# Mutating an antibody Fv against phage gp6-like head-tail connector protein

The target is phage gp6-like head-tail connector protein: MKMNATLFAQTKRQLDITWSDSDTDKKVKQIMSSAEGIISHQLGVKNFDFSEPGMENTLYHALCLYLWNNVELKTYYENYGELIQQTRAKHEVERMENADV

The starting heavy chain (HC) and light chain (LC), each numbered sequentially, are: VH: EVQLQQSGAEIVRSGASVKLSCAASGFTSNNIVIHWVKQRPEQGLEWIGWILIRDRTTAYAPKFQGKATMTADTSSNTAYLQLSRLTSEDTAVYFCNGIDLDGDSPYEEYWGQGTTLTVSS VL: DVLMTQTPLSLPVSLGDQASISCRSSQSLLSANGNNKLEWYLQKPGQSPKLLIYKASNRASGVPDRFSGSGSGTDFTLKISRVEAEDLGVYYCFQDLHDPPTFGGGTKLEIK

Folding the sequences together gives this model.
């Protein structure tokens, strides 16, 4: 039973949050939901497990940090745009290879 | 020797509340997720929710919101499941399941022995 | 909620037989990572459930190689190549891709 507990714990660690209260946990969950939607759209994926190691995990947690600190998304894209495009291209290649089978 | 020791069987009146416990021992840290699972003979297994022992963060299945309240005592590595406004539908065996989030594998799972709850009218 | 349908509900076998248990989900369990987020549990009589198979086909630690899982998407199978007496109990499939995670209704393995 892995479920989203791992990703939640990773995200709190990335954000340096070592406490729990209703307002903090709700805000973290809202940020995680927003980041999931944004990164999934950018990478062209659905139902991705972002807790697994990889470029997708890096992009997800970086976006969570930017959202937590109210940093503009254009700054995120400036810093991570190349990694986003590389990761998207990886998923596009994998879809083409699976379609030829 | 990792163990999850659950509290003993309970018989409780309809309308009352009960608090079940799951004590973790032998884990090397308090970075433990505890899942709670309900088992009724004819309904099989149902996931209730999880709690992170270290910071007491929870998540619940929608069916159990308002019915179940999970808490934890970080100093004793003990998780608790409180069930409120008990009815005959709450008569079940309740299991806890634990995973060390700092361990080698998230598939190294430990199970408590289960606690039988009987709700009498 | 994702519905998990197991067949058969009861499976009587003789010792040494092959056994096969089916699990069907109402939604795909294949993540974009390429992992099927399906697990198999065995609950022996009077015991707690124990993990047998994770990610559809990986055996958990200490699980004998006579247990094998297969399938992808919505259709999954657990096979036991030669049933032993200690294999008796109820087998549950479980998905944790879709919130909330859900169990199948169970399959009781019985010795004739």
């Amino acid at each position: 039973m892995k479920m989203n507990a791992t990703l939640f714990a990773q995200t709190k660690r990335q954000l340096d949050i070592t406490w729990s209260d209703s307002d903090t946990d709700k805000k973290v969950k809202q940020i995680m939901s927003s980041a999931e939607g944004i990164i999934s759209h950018q990478l062209g994926v659905k139902n991705f497990d972002f807790s697994e190691p990889g470029m997708e995990n890096t992009l997800y947690h970086a976006l969570c940090l930017y959202l937590w600190n109210n940093v503009e998304l254009k700054t995120y894209y400036e810093n991570y745009g190349e990694l986003i495009q590389q990761t998207r291209a990886k998923h596009e290649v994998e879809r083409m290879e699976n379609a030829d089978v | 020797e990792v163990q999850l020791q659950q509290s003993g069987a309970e018989i409780v009146r309809s309308g009352a509340s009960v608090k079940l416990s799951c004590a973790a021992s032998g884990f090397t840290s308090n970075n433990i997720v505890i899942h709670w699972v309900k088992q009724r003979p004819e309904q099989g297994l149902e996931w209730i929710g999880w709690i992170l022992i270290r910071d007491r963060t929870t998540a619940y299945a929608p069916k159990f919101q308002g019915k179940a309240t999970m808490t934890a005592d970080t100093s004793s590595n003990t998780a608790y499941l409180q069930l409120s406004r008990l009815t005959s539908e709450d008569t079940a065996v309740y299991f806890c399941n634990g995973i060390d989030l700092d361990g080698d594998s998230p598939y190294e799972e430990y199970w408590g022995q289960g606690t039988t709850l009987t709700v009498s009218s | 909620d994702v519905l998990m349908t197991q067949t058969p509900l009861s499976l009587p076998v003789s010792l040494g037989d092959q056994a096969s248990i089916s699990c069907r989900s109402s939604q795909s369990l294949l993540s974009a990572n390429g992992n099927n987020k399906l697990e198999w549990y065995l609950q022996k009589p009077g015991q707690s459930p124990k993990l047998l198979i994770y990610k559809a086909s990986n055996r958990a630690s200490g699980v004998p190689d006579r247990f094998s899982g297969s399938g992808s998407g919505t259709d999954f199978t657990l096979k036991i190549s030669r049933v032993e007496a200690e294999d008796l109990g109820v087998y549950y499939c479980f998905q944790d891709l879709h919130d909330p995670p859900t169990f199948g209704g169970g399959t009781k393995l019985e010795i004739k």

Every structure here is a computed model, and every verdict on binding is a prediction, not a measurement.

## HC R54->K

HC R54, in CDR-H2, sits near another positive charge, target R13. Would R54->K leave the Fv binding any differently from the starting design?

No, essentially no differently, by prediction. Lysine makes no lasting target contact, while LC Y41 and LC D96 lose hydrogen bonds to the backbone of target M1 and K2, respectively. Those losses may offset any relief from repulsion. The starting design remains the template, the best design so far, on which each mutant is built.

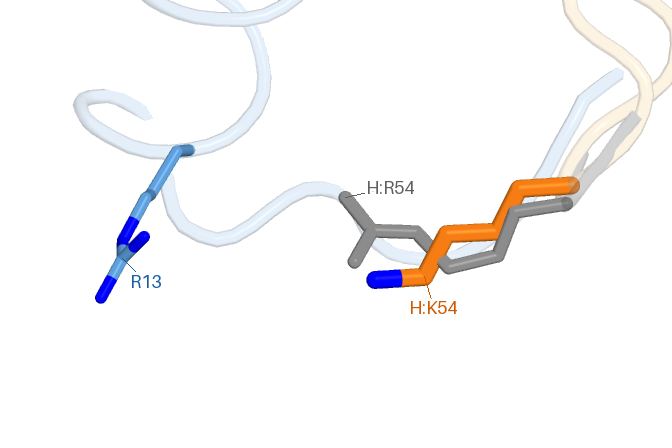
HC R54->K beside target R13, with the old side chain gray, the new one orange and the target blue. Throughout, dashed lines are the polar contacts of just the one model drawn; the discussion ignores those that don't recur across predictions.

## HC R56->G

HC R56, in CDR-H2, only grazes target S20. Would swapping the template for the R56->G mutant improve predicted binding?

Yes, it is an improvement, and this mutant becomes the template. Glycine also just brushes S20, so contacts do not explain the gain. Its flexible backbone may let the loop settle more comfortably.

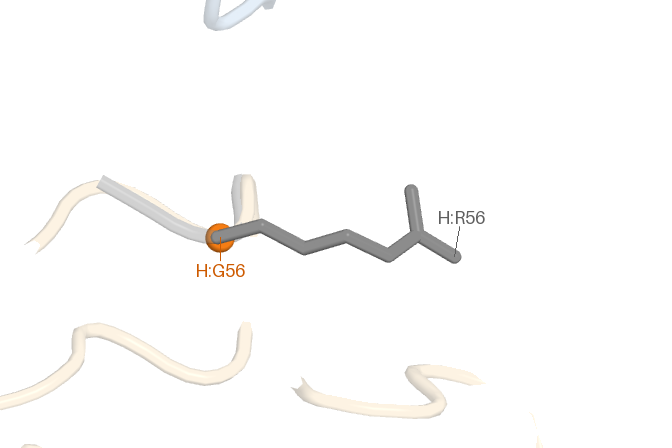
HC R56->G, with no target residue close enough to draw.

## HC T57->I

HC T57, in CDR-H2, rests against target F8 and hydrogen-bonds to target K12. Does T57->I send binding up, down or leave it flat?

Far down, the prediction says, so threonine stays. Isoleucine touches target F8 and D25 but has no hydroxyl for K12. Nearby, HC W50 loses target F8, and HC L52 shifts from target A9 to F8. This spot probably needs a small side chain that can both pack and hydrogen-bond.

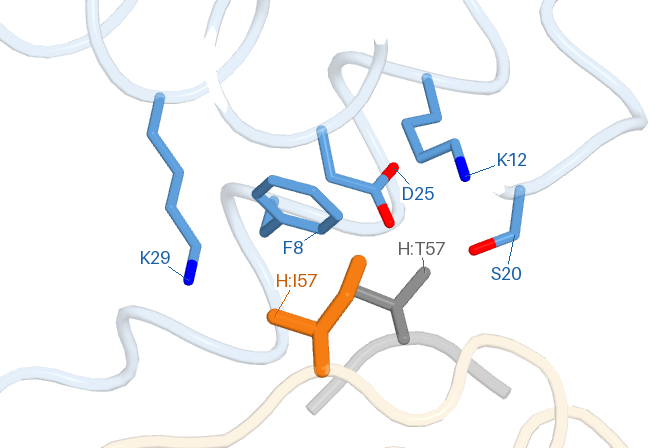
HC T57->I among target F8, K12, S20, D25 and K29.

## LC A32->G

LC A32, in CDR-L1, lies against target V45 and F48, and its backbone hydrogen-bonds to that of target N47. Could A32->G weaken the interaction?

Unlikely; it is predicted to strengthen it, and the mutation joins the template. Glycine gives up the packing but bonds to the backbones of target K46 and N47. Removing the methyl group may let the main chains fit together better.

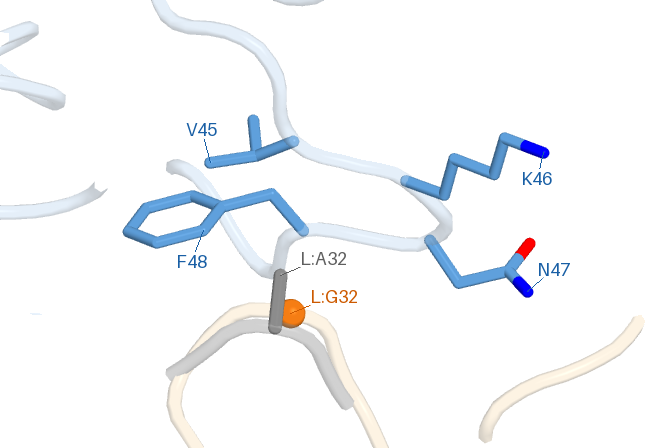
LC A32->G beside target V45, K46, N47 and F48.

## HC L52->W/LC D96->S

HC L52, in CDR-H2, contacts target A9, and LC D96, in CDR-L3, contacts target M3. Does the L52->W/D96->S mutant hold the target more tightly?

Seemingly not; its modelled grip loosens, and neither mutation is kept. Tryptophan spreads over target F8, A9 and K12, serine scarcely reaches target K2 and M3, and HC D55 loses target W19. Either crowding by the ring or lost packing on M3 could be responsible.

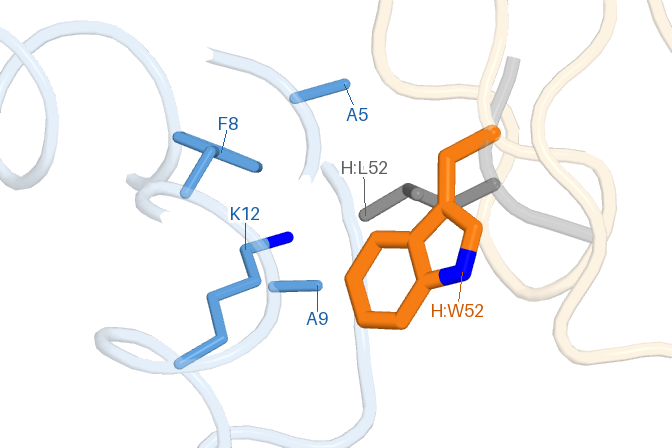
HC L52->W with target A5, F8, A9 and K12.

## HC D104->P

HC D104, in CDR-H3, has no consistent contact with the target. Is D104->P positive, negative or null for predicted affinity?

Null, most likely, and the template stands. Proline does not engage the target either, and the loop appears to tolerate its stiffness.

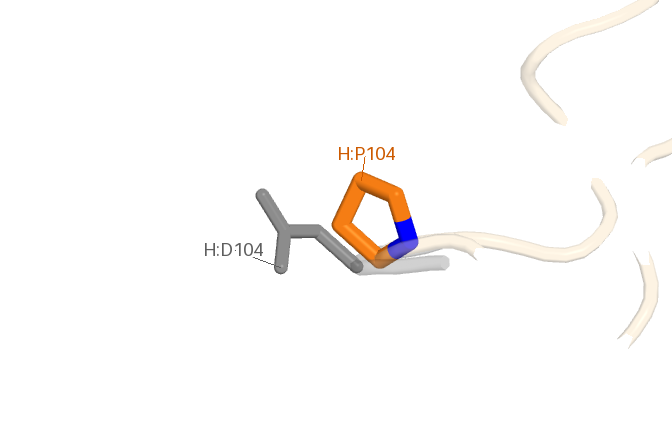
HC D104->P, with no target residue near enough to show.

## HC L52->K

HC L52 leans on target A9 from CDR-H2. Would L52->K leave the Fv binding any differently from the template?

Yes, it is predicted to bind far more weakly, so leucine stays. Lysine hardly meets A9, and LC F103 loses target M1, although HC D55 gains a backbone hydrogen bond to target S20. A charged side chain probably suits this nonpolar patch of helix poorly.

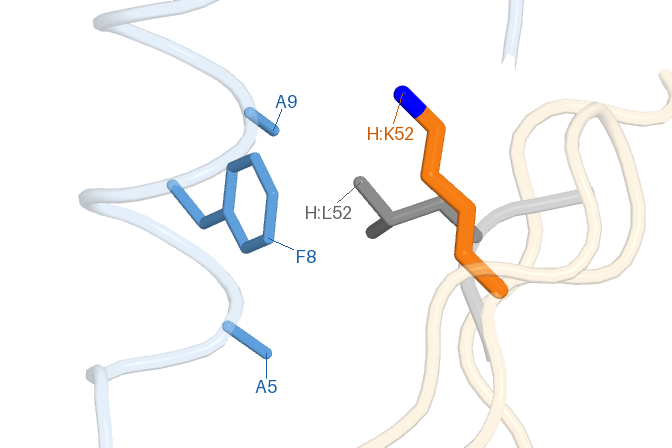
HC L52->K facing target A5, F8 and A9.

## LC S31->G

LC S31, in CDR-L1, lightly brushes target K46 and N47. Would trading the template for the S31->G mutant give a better binder?

No, it is a predicted setback, and serine is retained. Glycine makes the same faint contacts, which leaves the loss unexplained. Another glycine next to LC G32 may make the loop too mobile.

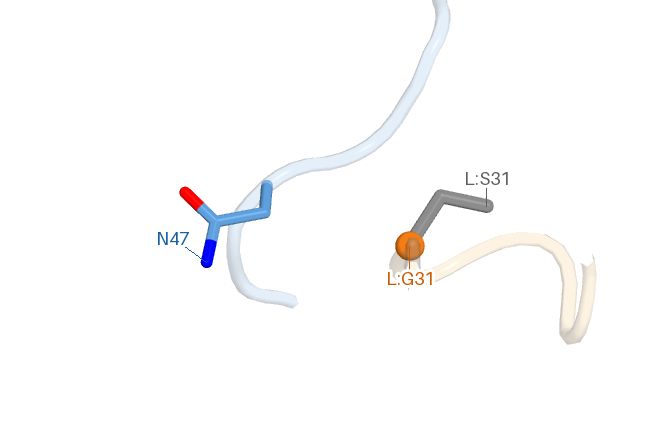
LC S31->G near target N47.

## HC I99->N/LC K37->R

HC I99, in CDR-H3, just reaches target M1. LC K37, in CDR-L1, lies against target D49, forms salt bridges with D49 and E52, and sits near the like charge of target K2. Up, down or flat: how does I99->N/K37->R affect binding?

Up, by prediction, and both mutations enter the template. Asparagine has no stable target contact, while arginine keeps the D49 bridge and packs against K2. HC W47, N97 and L101 gain contacts with target M3, M1 and T6, respectively, though LC K55 loses its bridge to target E52 and LC F103 loses M1. The target's N-terminus may be better seated, but neither mutation can be credited alone.

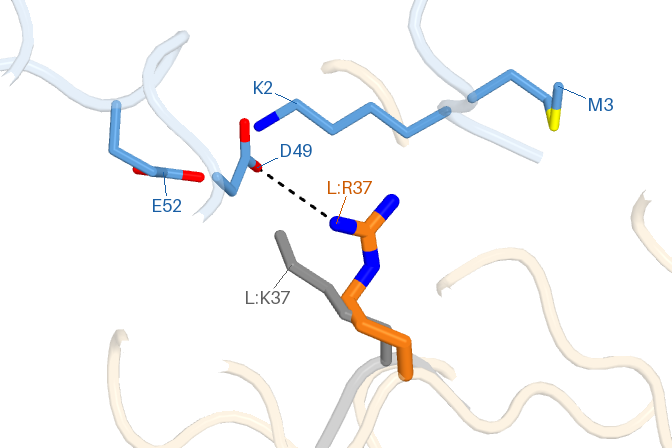
LC K37->R with target K2, M3, D49 and E52.

## HC S105->N

HC S105, in CDR-H3, makes no lasting target contact. Could S105->N weaken the interaction?

Unlikely; binding is expected to stay similar, and the template is unchanged. Asparagine also finds no partner. HC P106 loses its contact with target K2, apparently at little cost.

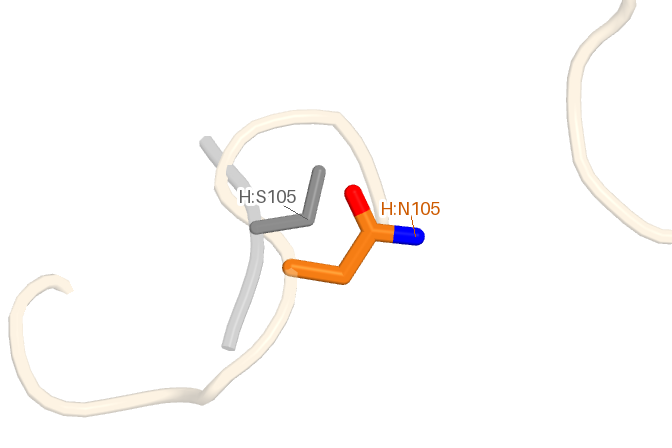
HC S105->N, with no target residue within drawing range.

## LC N33->L

LC N33, in CDR-L1, nestles against target F48 and D49 and hydrogen-bonds to the D49 backbone. Does the N33->L mutant hold on more tightly?

Seemingly not; its predicted grip loosens greatly, and it is dropped. Leucine touches target F48 and E52 but cannot supply the hydrogen bond. Target M1 also loses packing from HC N97 and a hydrogen bond from LC E39. The amide probably anchors this loop in a way that nonpolar packing cannot.

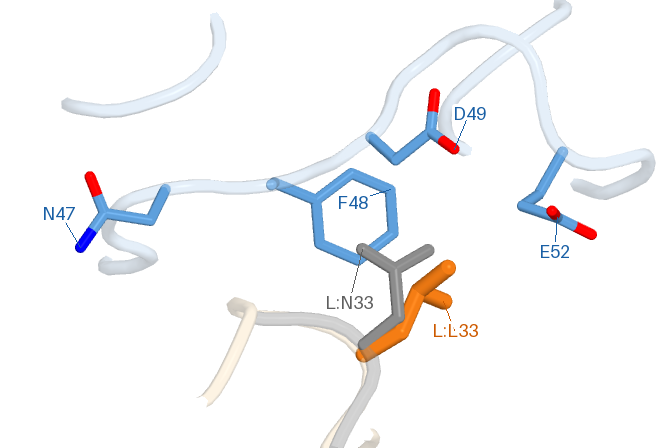
LC N33->L beside target N47, F48, D49 and E52.

## HC T58->V

HC T58, in CDR-H2, hydrogen-bonds through its backbone to target K29. Does T58->V rate as positive, negative or null for computed affinity?

Most likely null, so threonine remains. Valine has no steady hold on the target, which suggests that the K29 bond contributes little.

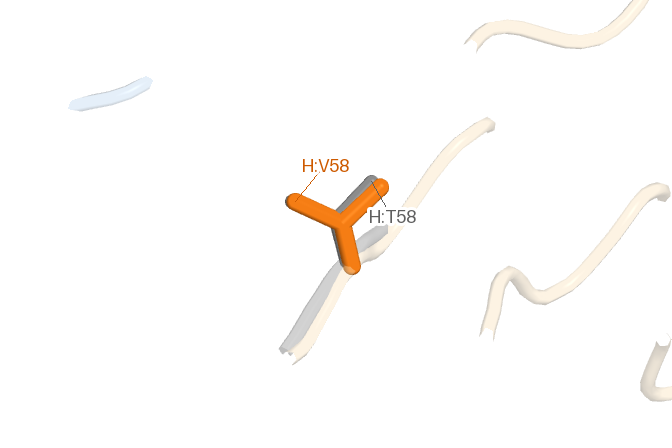
HC T58->V, with no target residue close enough to appear.

## LC L97->R

LC L97, in CDR-L3, rests on target N47. Would L97->R make the Fv bind any differently from the template?

Yes, more weakly in the model, and the mutant is set aside. Arginine keeps the packing and adds a hydrogen bond to N47, LC R37 reaches target M3, and LC K55 regains target E52. However, HC H35 and W47 lose M3, and HC T58 loses target K29. Disturbed heavy-chain contacts may outweigh the gains.

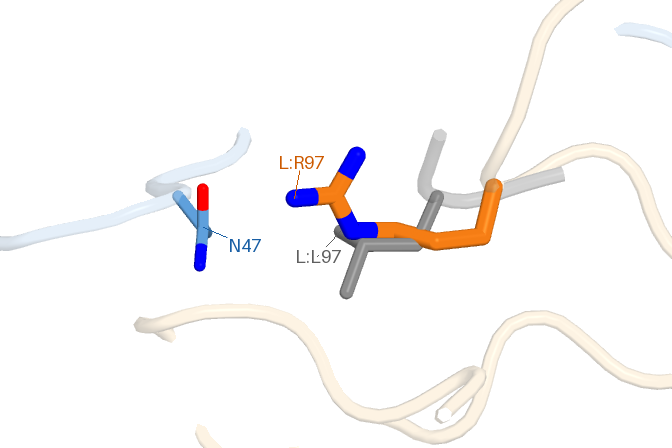
LC L97->R against target N47.

## LC N33->L/LC L97->M

LC N33 touches target F48 and D49 and bonds to the D49 backbone, while LC L97 touches target N47. Would replacing the template with the N33->L/L97->M mutant improve binding?

No, it is a large predicted setback, and neither mutation is carried forward. Methionine keeps the N47 contact, while leucine again meets target F48 and E52 without the hydrogen bond. Heavy-chain packing on target K2 and M3 also thins. Since N33->L alone is very costly, it probably accounts for much of the loss.

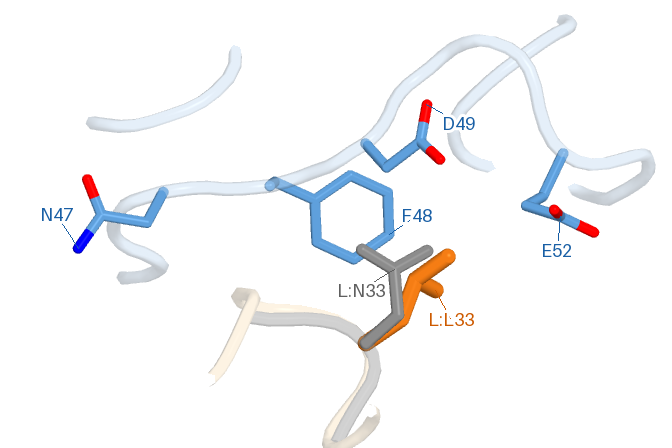
LC N33->L in the double mutant, with target N47, F48, D49 and E52.

## HC T58->I

The backbone of HC T58 bonds to target K29. Is binding up, down or flat with T58->I?

Flat, according to the prediction, and the template holds. Like valine, isoleucine loses the K29 bond and finds no replacement, again suggesting that the bond is dispensable.

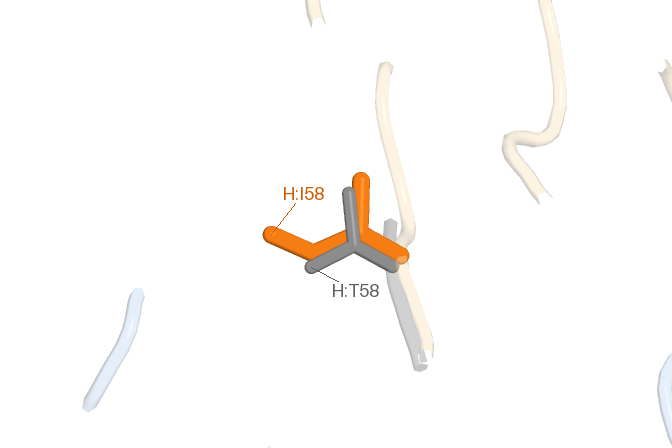
HC T58->I, with no target residue near enough to draw.

## LC F94->P

LC F94, in CDR-L3, presses against target M1. Could F94->P weaken the interaction?

Unlikely; modelled binding stays similar, and phenylalanine is kept. Proline does not hold M1, and HC H35 loses its contacts with target M1 and M3. A restored salt bridge from LC K55 to target E52 may compensate, but the contacts do not fully explain this tolerance.

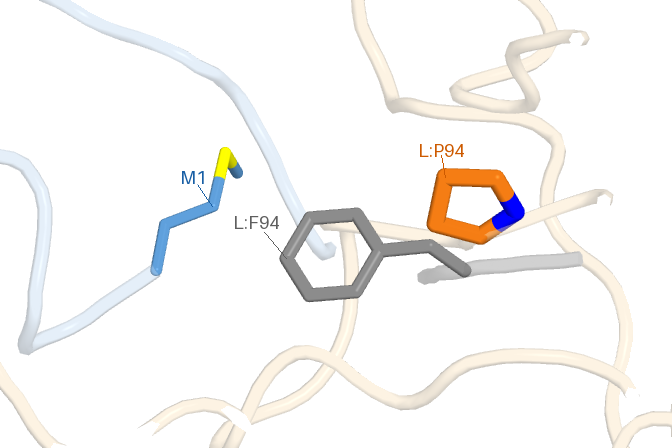
LC F94->P next to target M1.

## HC G56->R/LC G32->A

HC G56 skims target S20, and LC G32 bonds to the backbones of target K46 and N47. Does the G56->R/G32->A mutant, which restores both starting residues, hold the target more tightly?

Seemingly not; its computed grip loosens, so both glycines stay. Arginine still only grazes S20, while alanine recovers target V45 and F48 but loses the K46 bond. This agrees with the earlier gain from each glycine separately.

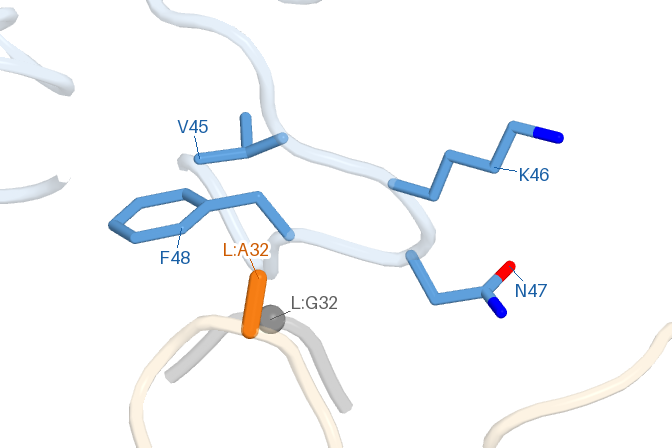
LC G32->A beside target V45, K46, N47 and F48.

## Which design comes out best?

The best design carries HC R56->G/HC I99->N/LC A32->G/LC K37->R and is predicted to bind far better than the start, with a confidently modelled interface.

Its sequence is: VH: EVQLQQSGAEIVRSGASVKLSCAASGFTSNNIVIHWVKQRPEQGLEWIGWILIRDGTTAYAPKFQGKATMTADTSSNTAYLQLSRLTSEDTAVYFCNGNDLDGDSPYEEYWGQGTTLTVSS VL: DVLMTQTPLSLPVSLGDQASISCRSSQSLLSGNGNNRLEWYLQKPGQSPKLLIYKASNRASGVPDRFSGSGSGTDFTLKISRVEAEDLGVYYCFQDLHDPPTFGGGTKLEIK

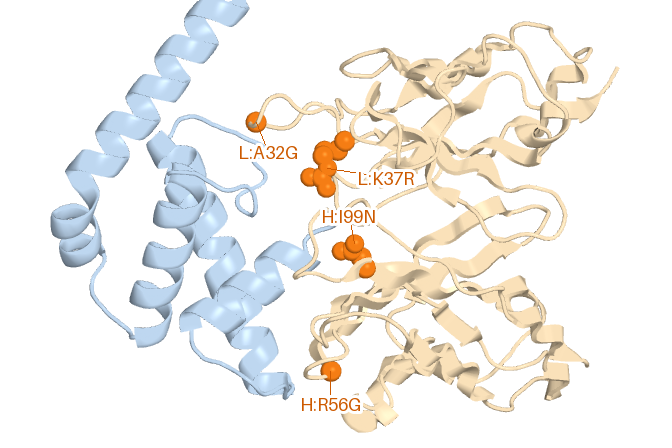
The whole final complex, with the target pale blue, the binder pale orange and side chains that differ from the start as orange spheres.

## What does this target want from a binder?

The predictions favor a pocket between the chains for the target's N-terminus. HC H35, W47, W50 and W111 provide aromatic packing around target M1 and M3, while HC E109, LC E39 and LC Y41 hydrogen-bond to the M1 backbone. Most of these positions are untested, and neighboring LC F94 tolerates proline.

Against the target helix bearing F8, A9 and K12, they favor a medium-sized nonpolar leucine at HC 52 and a small, hydrogen-bonding threonine at HC 57, with glycine at HC 56. Along the target loop from K46 to D49, they favor backbone hydrogen bonds, supplied by glycine at LC 32 and asparagine at LC 33. Arginine at LC 37, bridging to target D49, is favored together with asparagine at HC 99.

The predictions argue most strongly against lysine at HC 52 and against trading the hydrogen-bonding side chains at HC 57 or LC 33 for nonpolar ones. They also disfavor glycine at LC 31, arginine at LC 97 and the HC L52->W/LC D96->S pair. The mutations tried at HC 54, 58, 104 and 105 make little predicted difference.